User: The target is a viral DUF4326 domain-containing protein: MTICTVVNVKHERCDVRIQRGTIWGNPYGEPHWKRQDYLDNYKKHLKHQIKTGVITLADLESLRGKKLGCGCKPLPCHGDILADLVNRMFKDVPNVDDFI

The starting nanobody, numbered sequentially along its chain, is: QVQLVESGGGSVQAGGSLRLSCAASGSTSSIIRMGWFRQAPGKEREGVAALQAPSGRTYYADSVKGRFTVSLDNAKNTVYLQMNSLKPEDTALYYCAAATLDDDYYDYNKGFAYWGQGTQVTVSA

Backbone model:
């Protein structure tokens, strides 16, 4: 199974860092927002970065099966949004009907 | 935003071959998956084949594996379905479909948002 996951870099090695300063980062920062607003804004940011080509489909596919590193877990973090997108976009299914 | 036009349907005897084409236009850079579906009279629509971008991974219904091949020509924004060793049970209206990145994609929604009008394939015994 090629599931993308999120880990806390304080406790586990990661394959890809997704913190601020990377193309995967959330520019809005935790201190300026309630946790849910921060995550909602990241969804909008991520969609924009994909539409403008800053994050390509190939970039996203490269995250398949990877451990994404953040400093937030077990708290909800922007990495959860990213991993969920990757797992939905690039899911491997036994039957073509399972895309429906 | 995305328009899909199928072509290449027709009538053929069992054992024959056909190649279907699906030309995509509009916001084609946002397409992440293209697929072929079919519907015979009185039956539910079923998946036939799909192609995932950008990896090019392909998926097939068990009933067509080894006989049908899906492929993509990026330069023409056209997906093809090569159908070989056709059988009477392959008779159906064949639809092209596309999944794109749009606002609804982040919600827990279905995979294909855009559909063509269909092209008829008839396989006689």
């Amino acid at each position: 199974m090629t599931i993308c996951t999120v880990v806390n870099v304080k406790h586990e090695r990661c394959d890809v860092r997704i913190q601020r300063g990377t193309i995967w980062g959330n520019p809005y920062g935790e201190p300026h927002w309630k946790r849910q607003d921060y995550l909602d804004n990241y969804k909008k940011h991520l969609k924009h970065q994909i539409k403008t080509g800053v994050i390509t489909l190939a970039d996203l596919e490269s995250l398949r099966g990877k451990k994404l590193g953040c400093g937030c877990k077990p708290l909800p973090c922007h990495g959860d949004i990213l991993a969920d997108l990757v797992n939905r976009m690039f899911k491997d299914v036994p039957n073509v009907d399972d895309f429906i | 935003q995305v328009q899909l036009v199928e072509s290449g349907g027709g009538s053929v005897q069992a054992g024959g071959s056909l190649r279907l084409s699906c030309a995509a236009s509009g916001s084609t850079s946002s397409i992440i998956r293209m697929g072929w579906f079919r519907q015979a009279p009185g039956k539910e629509r079923e998946g036939v084949a799909a192609l995932q971008a950008p990896s090019g991974r392909t998926y097939y219904a068990d009933s067509v594996k080894g006989r049908f091949t899906v492929s993509l020509d990026n330069a023409k924004n056209t997906v093809y379905l090569q159908m070989n060793s056709l059988k009477p049970e392959d008779t159906a209206l064949y639809y092209c479909a596309a999944a794109t990145l749009d606002d609804d994609y982040y919600d827990y929604n279905k995979g294909f948002a855009y559909w063509g009008q269909g092209t008829q394939v008839t396989v006689s015994a």

All structures and binding effects here are computed, not measured.

The first step is P54Q, in the binder's CDR2. True or false: this variant is predicted to outperform the starting design.

Reply: The starting design has no reliable pose, so Pro54 has no known partners. False, the variant is predicted to underperform. Its placement is also uncertain, so contacts cannot explain why.

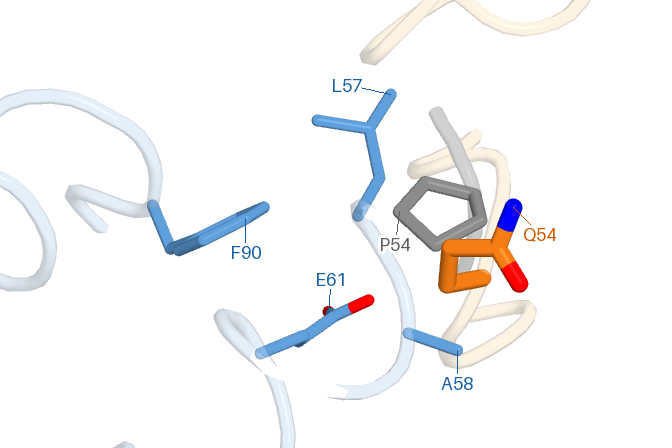
P54Q near target Leu57, Ala58, Glu61 and Phe90, with the old side chain gray, the new one orange and target residues blue. In every panel, a dashed line is a polar contact in that particular model; the text goes by what most predictions agree on, which may be fewer bonds.

User: Does Q52E+R57S+Y106D, across CDR2 and CDR3, make a weaker binder?

Reply: The old residues have no dependable contacts. Yes, predicted binding is weaker. The added negative charge brings no settled pose either.

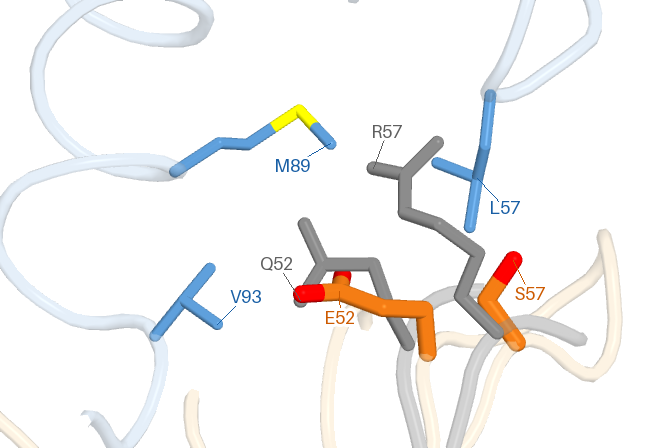
Q52E+R57S with target Leu57, Met89 and Val93, the old binder overlaid on the new pose.

User: Will P54W+D103A+G111V, in the same loops, let it engage more strongly?

Reply: Again, the original partners are unknown. No, less strongly, by prediction. These more hydrophobic side chains leave the placement unresolved.

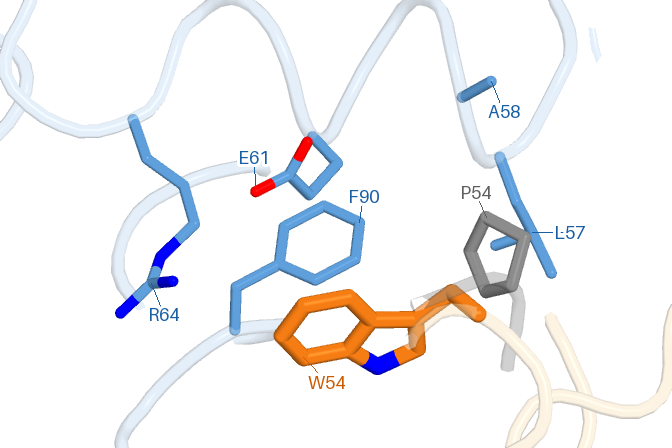
P54W with target Leu57, Ala58, Glu61, Arg64 and Phe90.

User: True or false: I32N+F112Y, in CDR1 and CDR3, would outperform the start.

Reply: Neither old residue can be placed against the target. False, the model has it underperforming, still without a trustworthy pose to interpret.

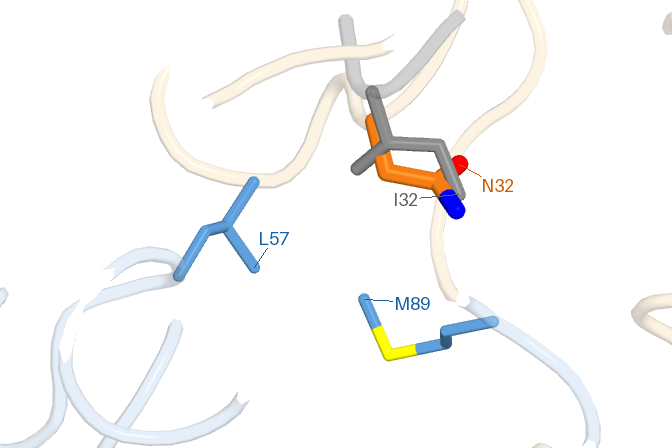
I32N with target Leu57 and Met89.

User: Does S30L, in CDR1, weaken binding?

Reply: Ser30 has no established partner. No, predicted binding is stronger, and this becomes the working design. A pose emerges, but Leu30 makes no consistent target contact, so its effect may be indirect.

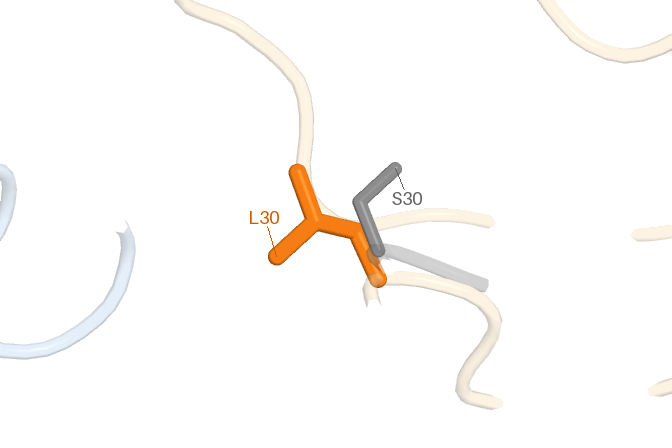
S30L, with no target residue close enough to draw.

User: Will Q52I+Y105S strengthen the working design's hold?

Reply: Gln52 in CDR2 hydrogen-bonds to the backbone of target Met89, and Tyr105 in CDR3 grazes target Arg88. Yes, the predicted hold is far stronger, and both replacements carry forward.

The pose shifts. Binder Ile52 and Ile32 now rest on target Phe90, Ser105 brushes target Lys47, and binder Arg33 hydrogen-bonds to the backbone of target Met89 and Lys91. Binder Ile32 leaves target Leu57, and Pro54 leaves target Glu61. Covering Phe90 with hydrophobic side chains plausibly helps, though neither replacement is tested alone.

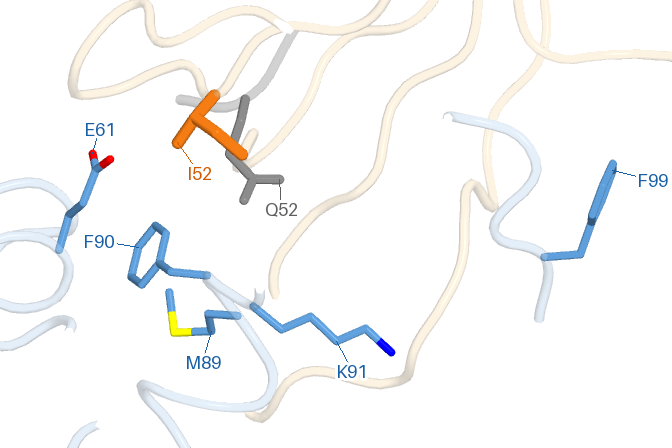
Q52I with target Glu61, Met89, Phe90, Lys91 and Phe99.

User: True or false: S55Y+Y59K+Y106F would outperform the working design.

Reply: Ser55 hydrogen-bonds to target Glu61, Tyr59 to target Asp92, and Tyr106 lies against target Lys47, Ile50 and Lys51. False, it is predicted to underperform badly, and the pose becomes unreliable. Disturbing the hydroxyl bonds to those acidic residues may contribute.

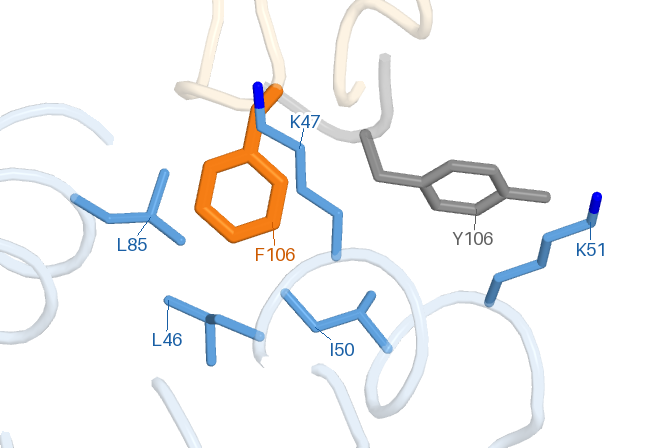
Y106F overlaid on the earlier pose, with target Leu46, Lys47, Ile50, Lys51 and Leu85.

User: Does S105T+Y108H+G111N, all in CDR3, make it a weaker binder?

Reply: Ser105 and Gly111 only skim target Lys47 and Phe99, respectively. Tyr108 covers target Arg88 and Met89, and its backbone hydrogen-bonds to Arg88. Yes, much weaker in the prediction, with no dependable pose. Histidine may cover that patch less well, or the loop may need glycine's flexibility.

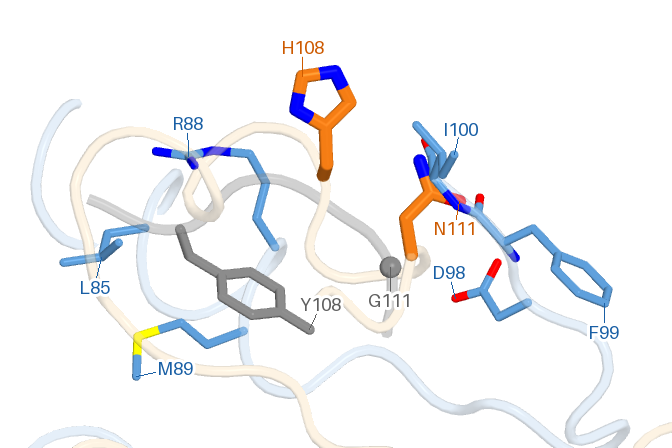
Y108H+G111N overlaid on the earlier pose, with target Leu85, Arg88, Met89, Asp98, Phe99 and Ile100.

User: Will R33S+L101D+Y106D let it engage more strongly?

Reply: Arg33 bonds to the target backbone at Met89 and Lys91, Leu101 sits against target Leu57 and Met89, and Tyr106 against target Lys47, Ile50 and Lys51. No, far less strongly, the model says, and it cannot place the binder. Serine lacks arginine's reach, and burying aspartate against hydrophobic residues is probably costly.

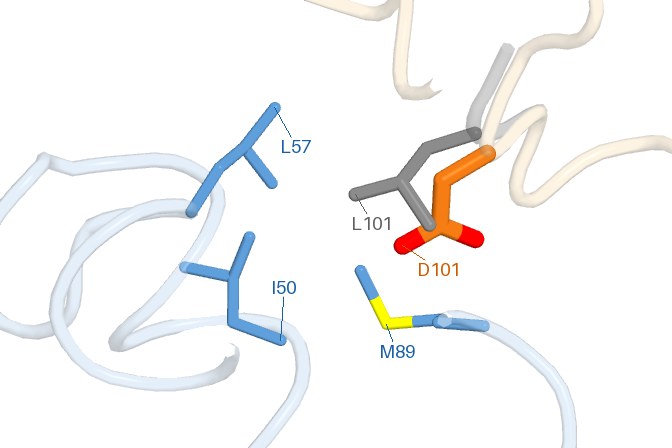
L101D overlaid on the earlier pose, with target Ile50, Leu57 and Met89.

User: True or false: P54N+L101Q would come out ahead.

Reply: Pro54 nestles against target Leu57, Ala58 and Phe90, and Leu101 against target Leu57 and Met89. False, it is predicted to fall far behind, without a settled pose. Both replacements put polar amides on a nonpolar surface, a likely mismatch.

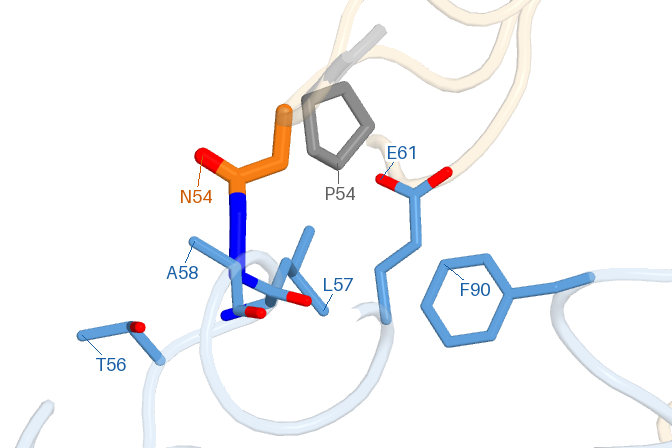
P54N with target Thr56, Leu57, Ala58, Glu61 and Phe90.

User: Does L101I+G111F weaken binding?

Reply: Leu101 contacts target Leu57 and Met89, while Gly111 just reaches target Phe99. Yes, predicted binding is much weaker. Ile101 keeps the same partners, Phe111 meets target Lys91 and Phe99, and binder Ile32 gains target Leu57, while Arg33 loses its bond to target Lys91. These contacts do not readily explain so large a drop.

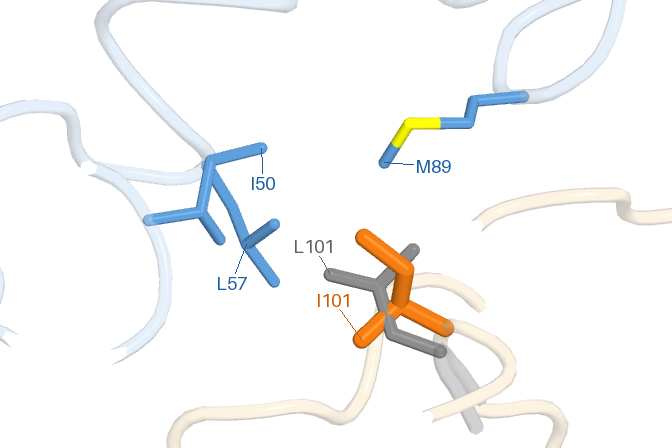
L101I with target Ile50, Leu57 and Met89.

User: Will A99F, in CDR3, make it engage more strongly?

Reply: Binder Ala99 has no regular target contact. No, the modelled binding is far weaker. The new ring reaches target Ile100 and the pose shifts. Binder Arg33 swaps the backbone of target Lys91 for that of target Phe99, and Asp103 bonds to target Lys47 and Lys51. However, binder Leu101 loses target Leu57 and Tyr106 loses target Ile50. In this setting, fitting the ring seems to cost hydrophobic contact elsewhere.

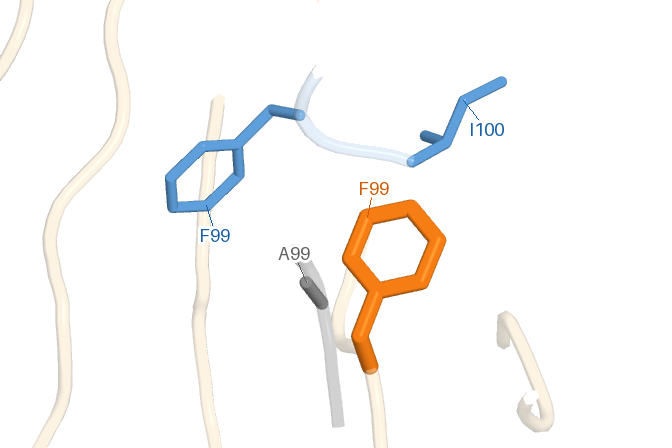
A99F with target Phe99 and Ile100.

User: True or false: L30Y+Y106L+Y108W would outperform the working design.

Reply: Leu30 now grazes target Leu57. Tyr106 lies on target Lys47, Ile50 and Lys51, and Tyr108 on target Arg88 and Met89. False, it is expected to do far worse.

Tyr30 meets target Lys51, Leu106 moves to target Lys43, Leu46 and Lys47, and Trp108 adds target Leu85 but lacks the backbone bond to Arg88. Among other rearrangements, binder Ile32 trades target Phe90 for Leu57, and Leu101 trades target Leu57 for Ile50. The new shapes may pull the loops out of register.

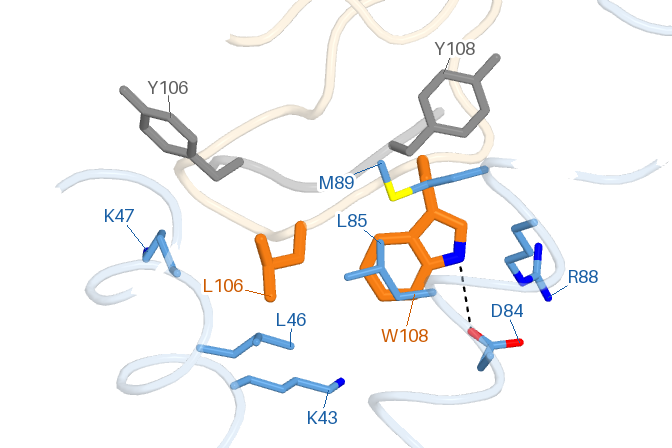
Y106L+Y108W with target Lys43, Leu46, Lys47, Asp84, Leu85, Arg88 and Met89.

User: Does R33I+S105Y+K110S make a weaker binder?

Reply: Arg33 bonds to the backbone of target Met89 and Lys91, Ser105 brushes target Lys47, and Lys110 has no steady partner. Yes, much weaker by prediction, and the placement turns uncertain. Isoleucine cannot supply arginine's hydrogen bonds, but restoring the bulky Tyr105 could also matter.

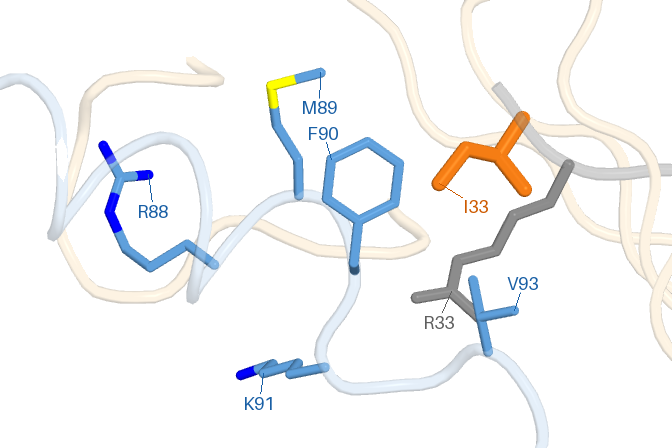
R33I with target Arg88, Met89, Phe90, Lys91 and Val93.

User: Will P54V+Y59P+S105W strengthen engagement?

Reply: Pro54 touches target Leu57, Ala58 and Phe90, Tyr59 bonds to target Asp92, and Ser105 skims target Lys47. No, predicted engagement is far weaker, with no credible pose. Proline at 59 removes a hydrogen bond and may distort the strand, while tryptophan may crowd position 105.

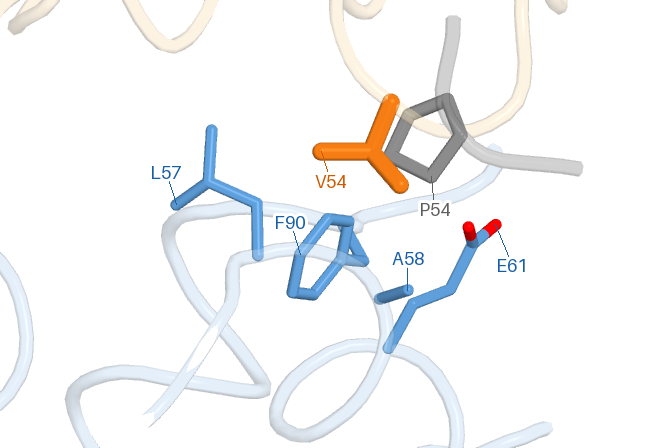
P54V with target Leu57, Ala58, Glu61 and Phe90.

User: True or false: Y106K alone would outperform the working design.

Reply: Tyr106 spreads over target Lys47, Ile50 and Lys51. False, it is predicted to underperform by a wide margin, and the pose is no longer reliable. This particular design apparently depends on the ring's contact there.

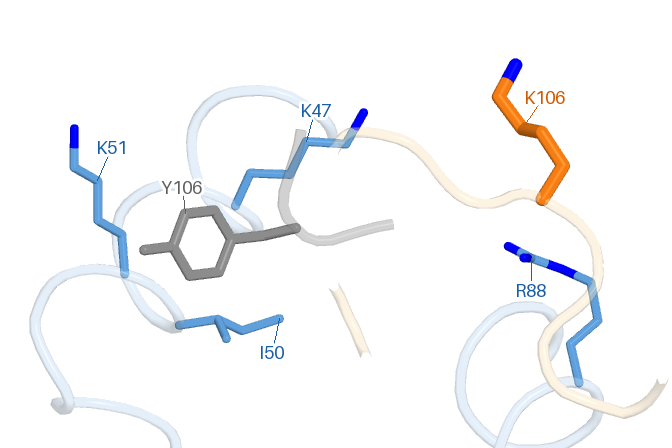
Y106K overlaid on the earlier pose, with target Lys47, Ile50, Lys51 and Arg88.

User: Does A99F+Y106K+F112I weaken binding?

Reply: Ala99 and Phe112 have no steady partners, and Tyr106 covers that same patch. No, predicted binding is stronger, and this becomes the working design.

Binder Phe99 contacts target Met89 and Ile100, Lys106 only grazes target Lys47, and Ile112 stays out of regular contact. Binder Arg33 bonds to the backbone of target Phe99 instead of Lys91, framework Phe37 meets target Asp97, and Pro54 regains target Glu61. Binder Asp107 and Tyr108 lose their bonds to target Arg88.

A99F and Y106K each lower predicted binding alone, so their effects depend on context. Perhaps the smaller Ile112 makes room for the new ring, or losing Tyr106 frees the loop to resettle.

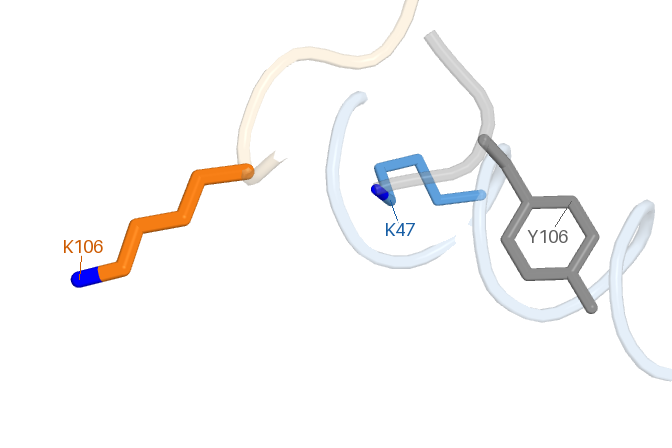
Y106K with target Lys47, the old binder overlaid on the new pose.

User: Will A53V+Y59F, in CDR2, let it engage more strongly?

Reply: Ala53 has no consistent contact, while Tyr59 rests on target Asp92 and Val93 and hydrogen-bonds to Asp92. No, about as strongly in the model, so the working design stays. Val53 finds no partner, and Phe59 keeps the ring contacts without the bond, suggesting the hydroxyl is dispensable here.

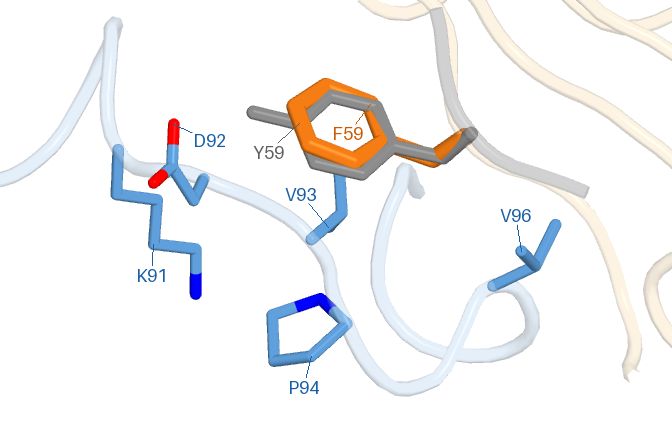
Y59F with target Lys91, Asp92, Val93, Pro94 and Val96.

User: True or false: I32V+L101Y+D103P would outperform the working design.

Reply: Ile32 touches target Met89 and Phe90, Leu101 now touches target Ile50 and Met89, and Asp103 forms a salt bridge with target Lys51. True, it is predicted to outperform it, and all three replacements are kept.

Val32 retains its partners, and Tyr101 extends to target Leu85. Pro103 leans on target Lys51 while binder Asp104 takes over the salt bridge. The backbone of Lys106 bonds to target Lys47, though binder Arg33 sits near the like-charged target Lys91. Broader hydrophobic coverage and a stiffer loop are plausible reasons, but their shares cannot be separated.

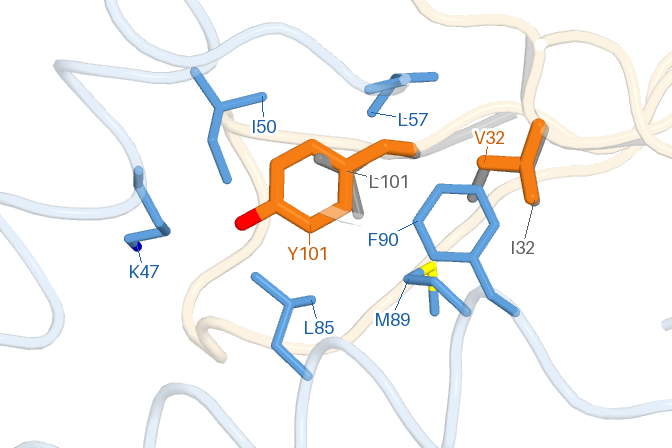
I32V+L101Y with target Lys47, Ile50, Leu57, Leu85, Met89 and Phe90.

User: Which design is best overall, and what does this target want?

Reply: That last design is best, with a confident pose and predicted binding far above the start: QVQLVESGGGSVQAGGSLRLSCAASGSTSLIVRMGWFRQAPGKEREGVAALIAPSGRTYYADSVKGRFTVSLDNAKNTVYLQMNSLKPEDTALYYCAAFTYDPDSKDYNKGIAYWGQGTQVTVSA

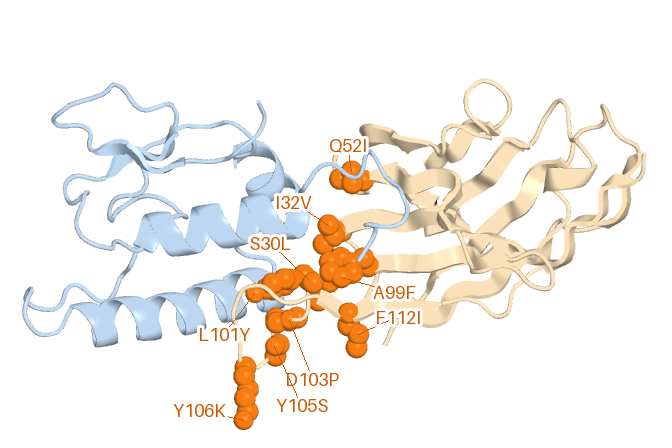
The final complex, with the target pale blue, the binder pale orange and side chains differing from the start as orange spheres.

The predictions favor hydrophobic coverage around target Met89 and Phe90, supplied by binder Val32, Ile52, Pro54 and aromatic rings at 99 and 101. Target Phe99 and Ile100 extend this surface, with the former meeting framework Phe37 and the latter Trp115.

Polar partners surround that core. Binder Arg33 reaches the target backbone, Ser55 bonds to target Glu61, Arg57 pairs with target Glu61 and Asp92, and Asp104 with target Lys51. Binder Tyr108 lies across the target's helices and, like Asn109, bonds to target Asp84. At binder position 59, either tyrosine or phenylalanine appears to serve.

The predictions disfavor variants that replace binder Arg33, Pro54 or Gly111, put aspartate or glutamine at 101, or enlarge Ser105, although most of that evidence comes from combined replacements. They favor Phe99 and Lys106 in the binder when introduced together with Ile112, and neither one alone.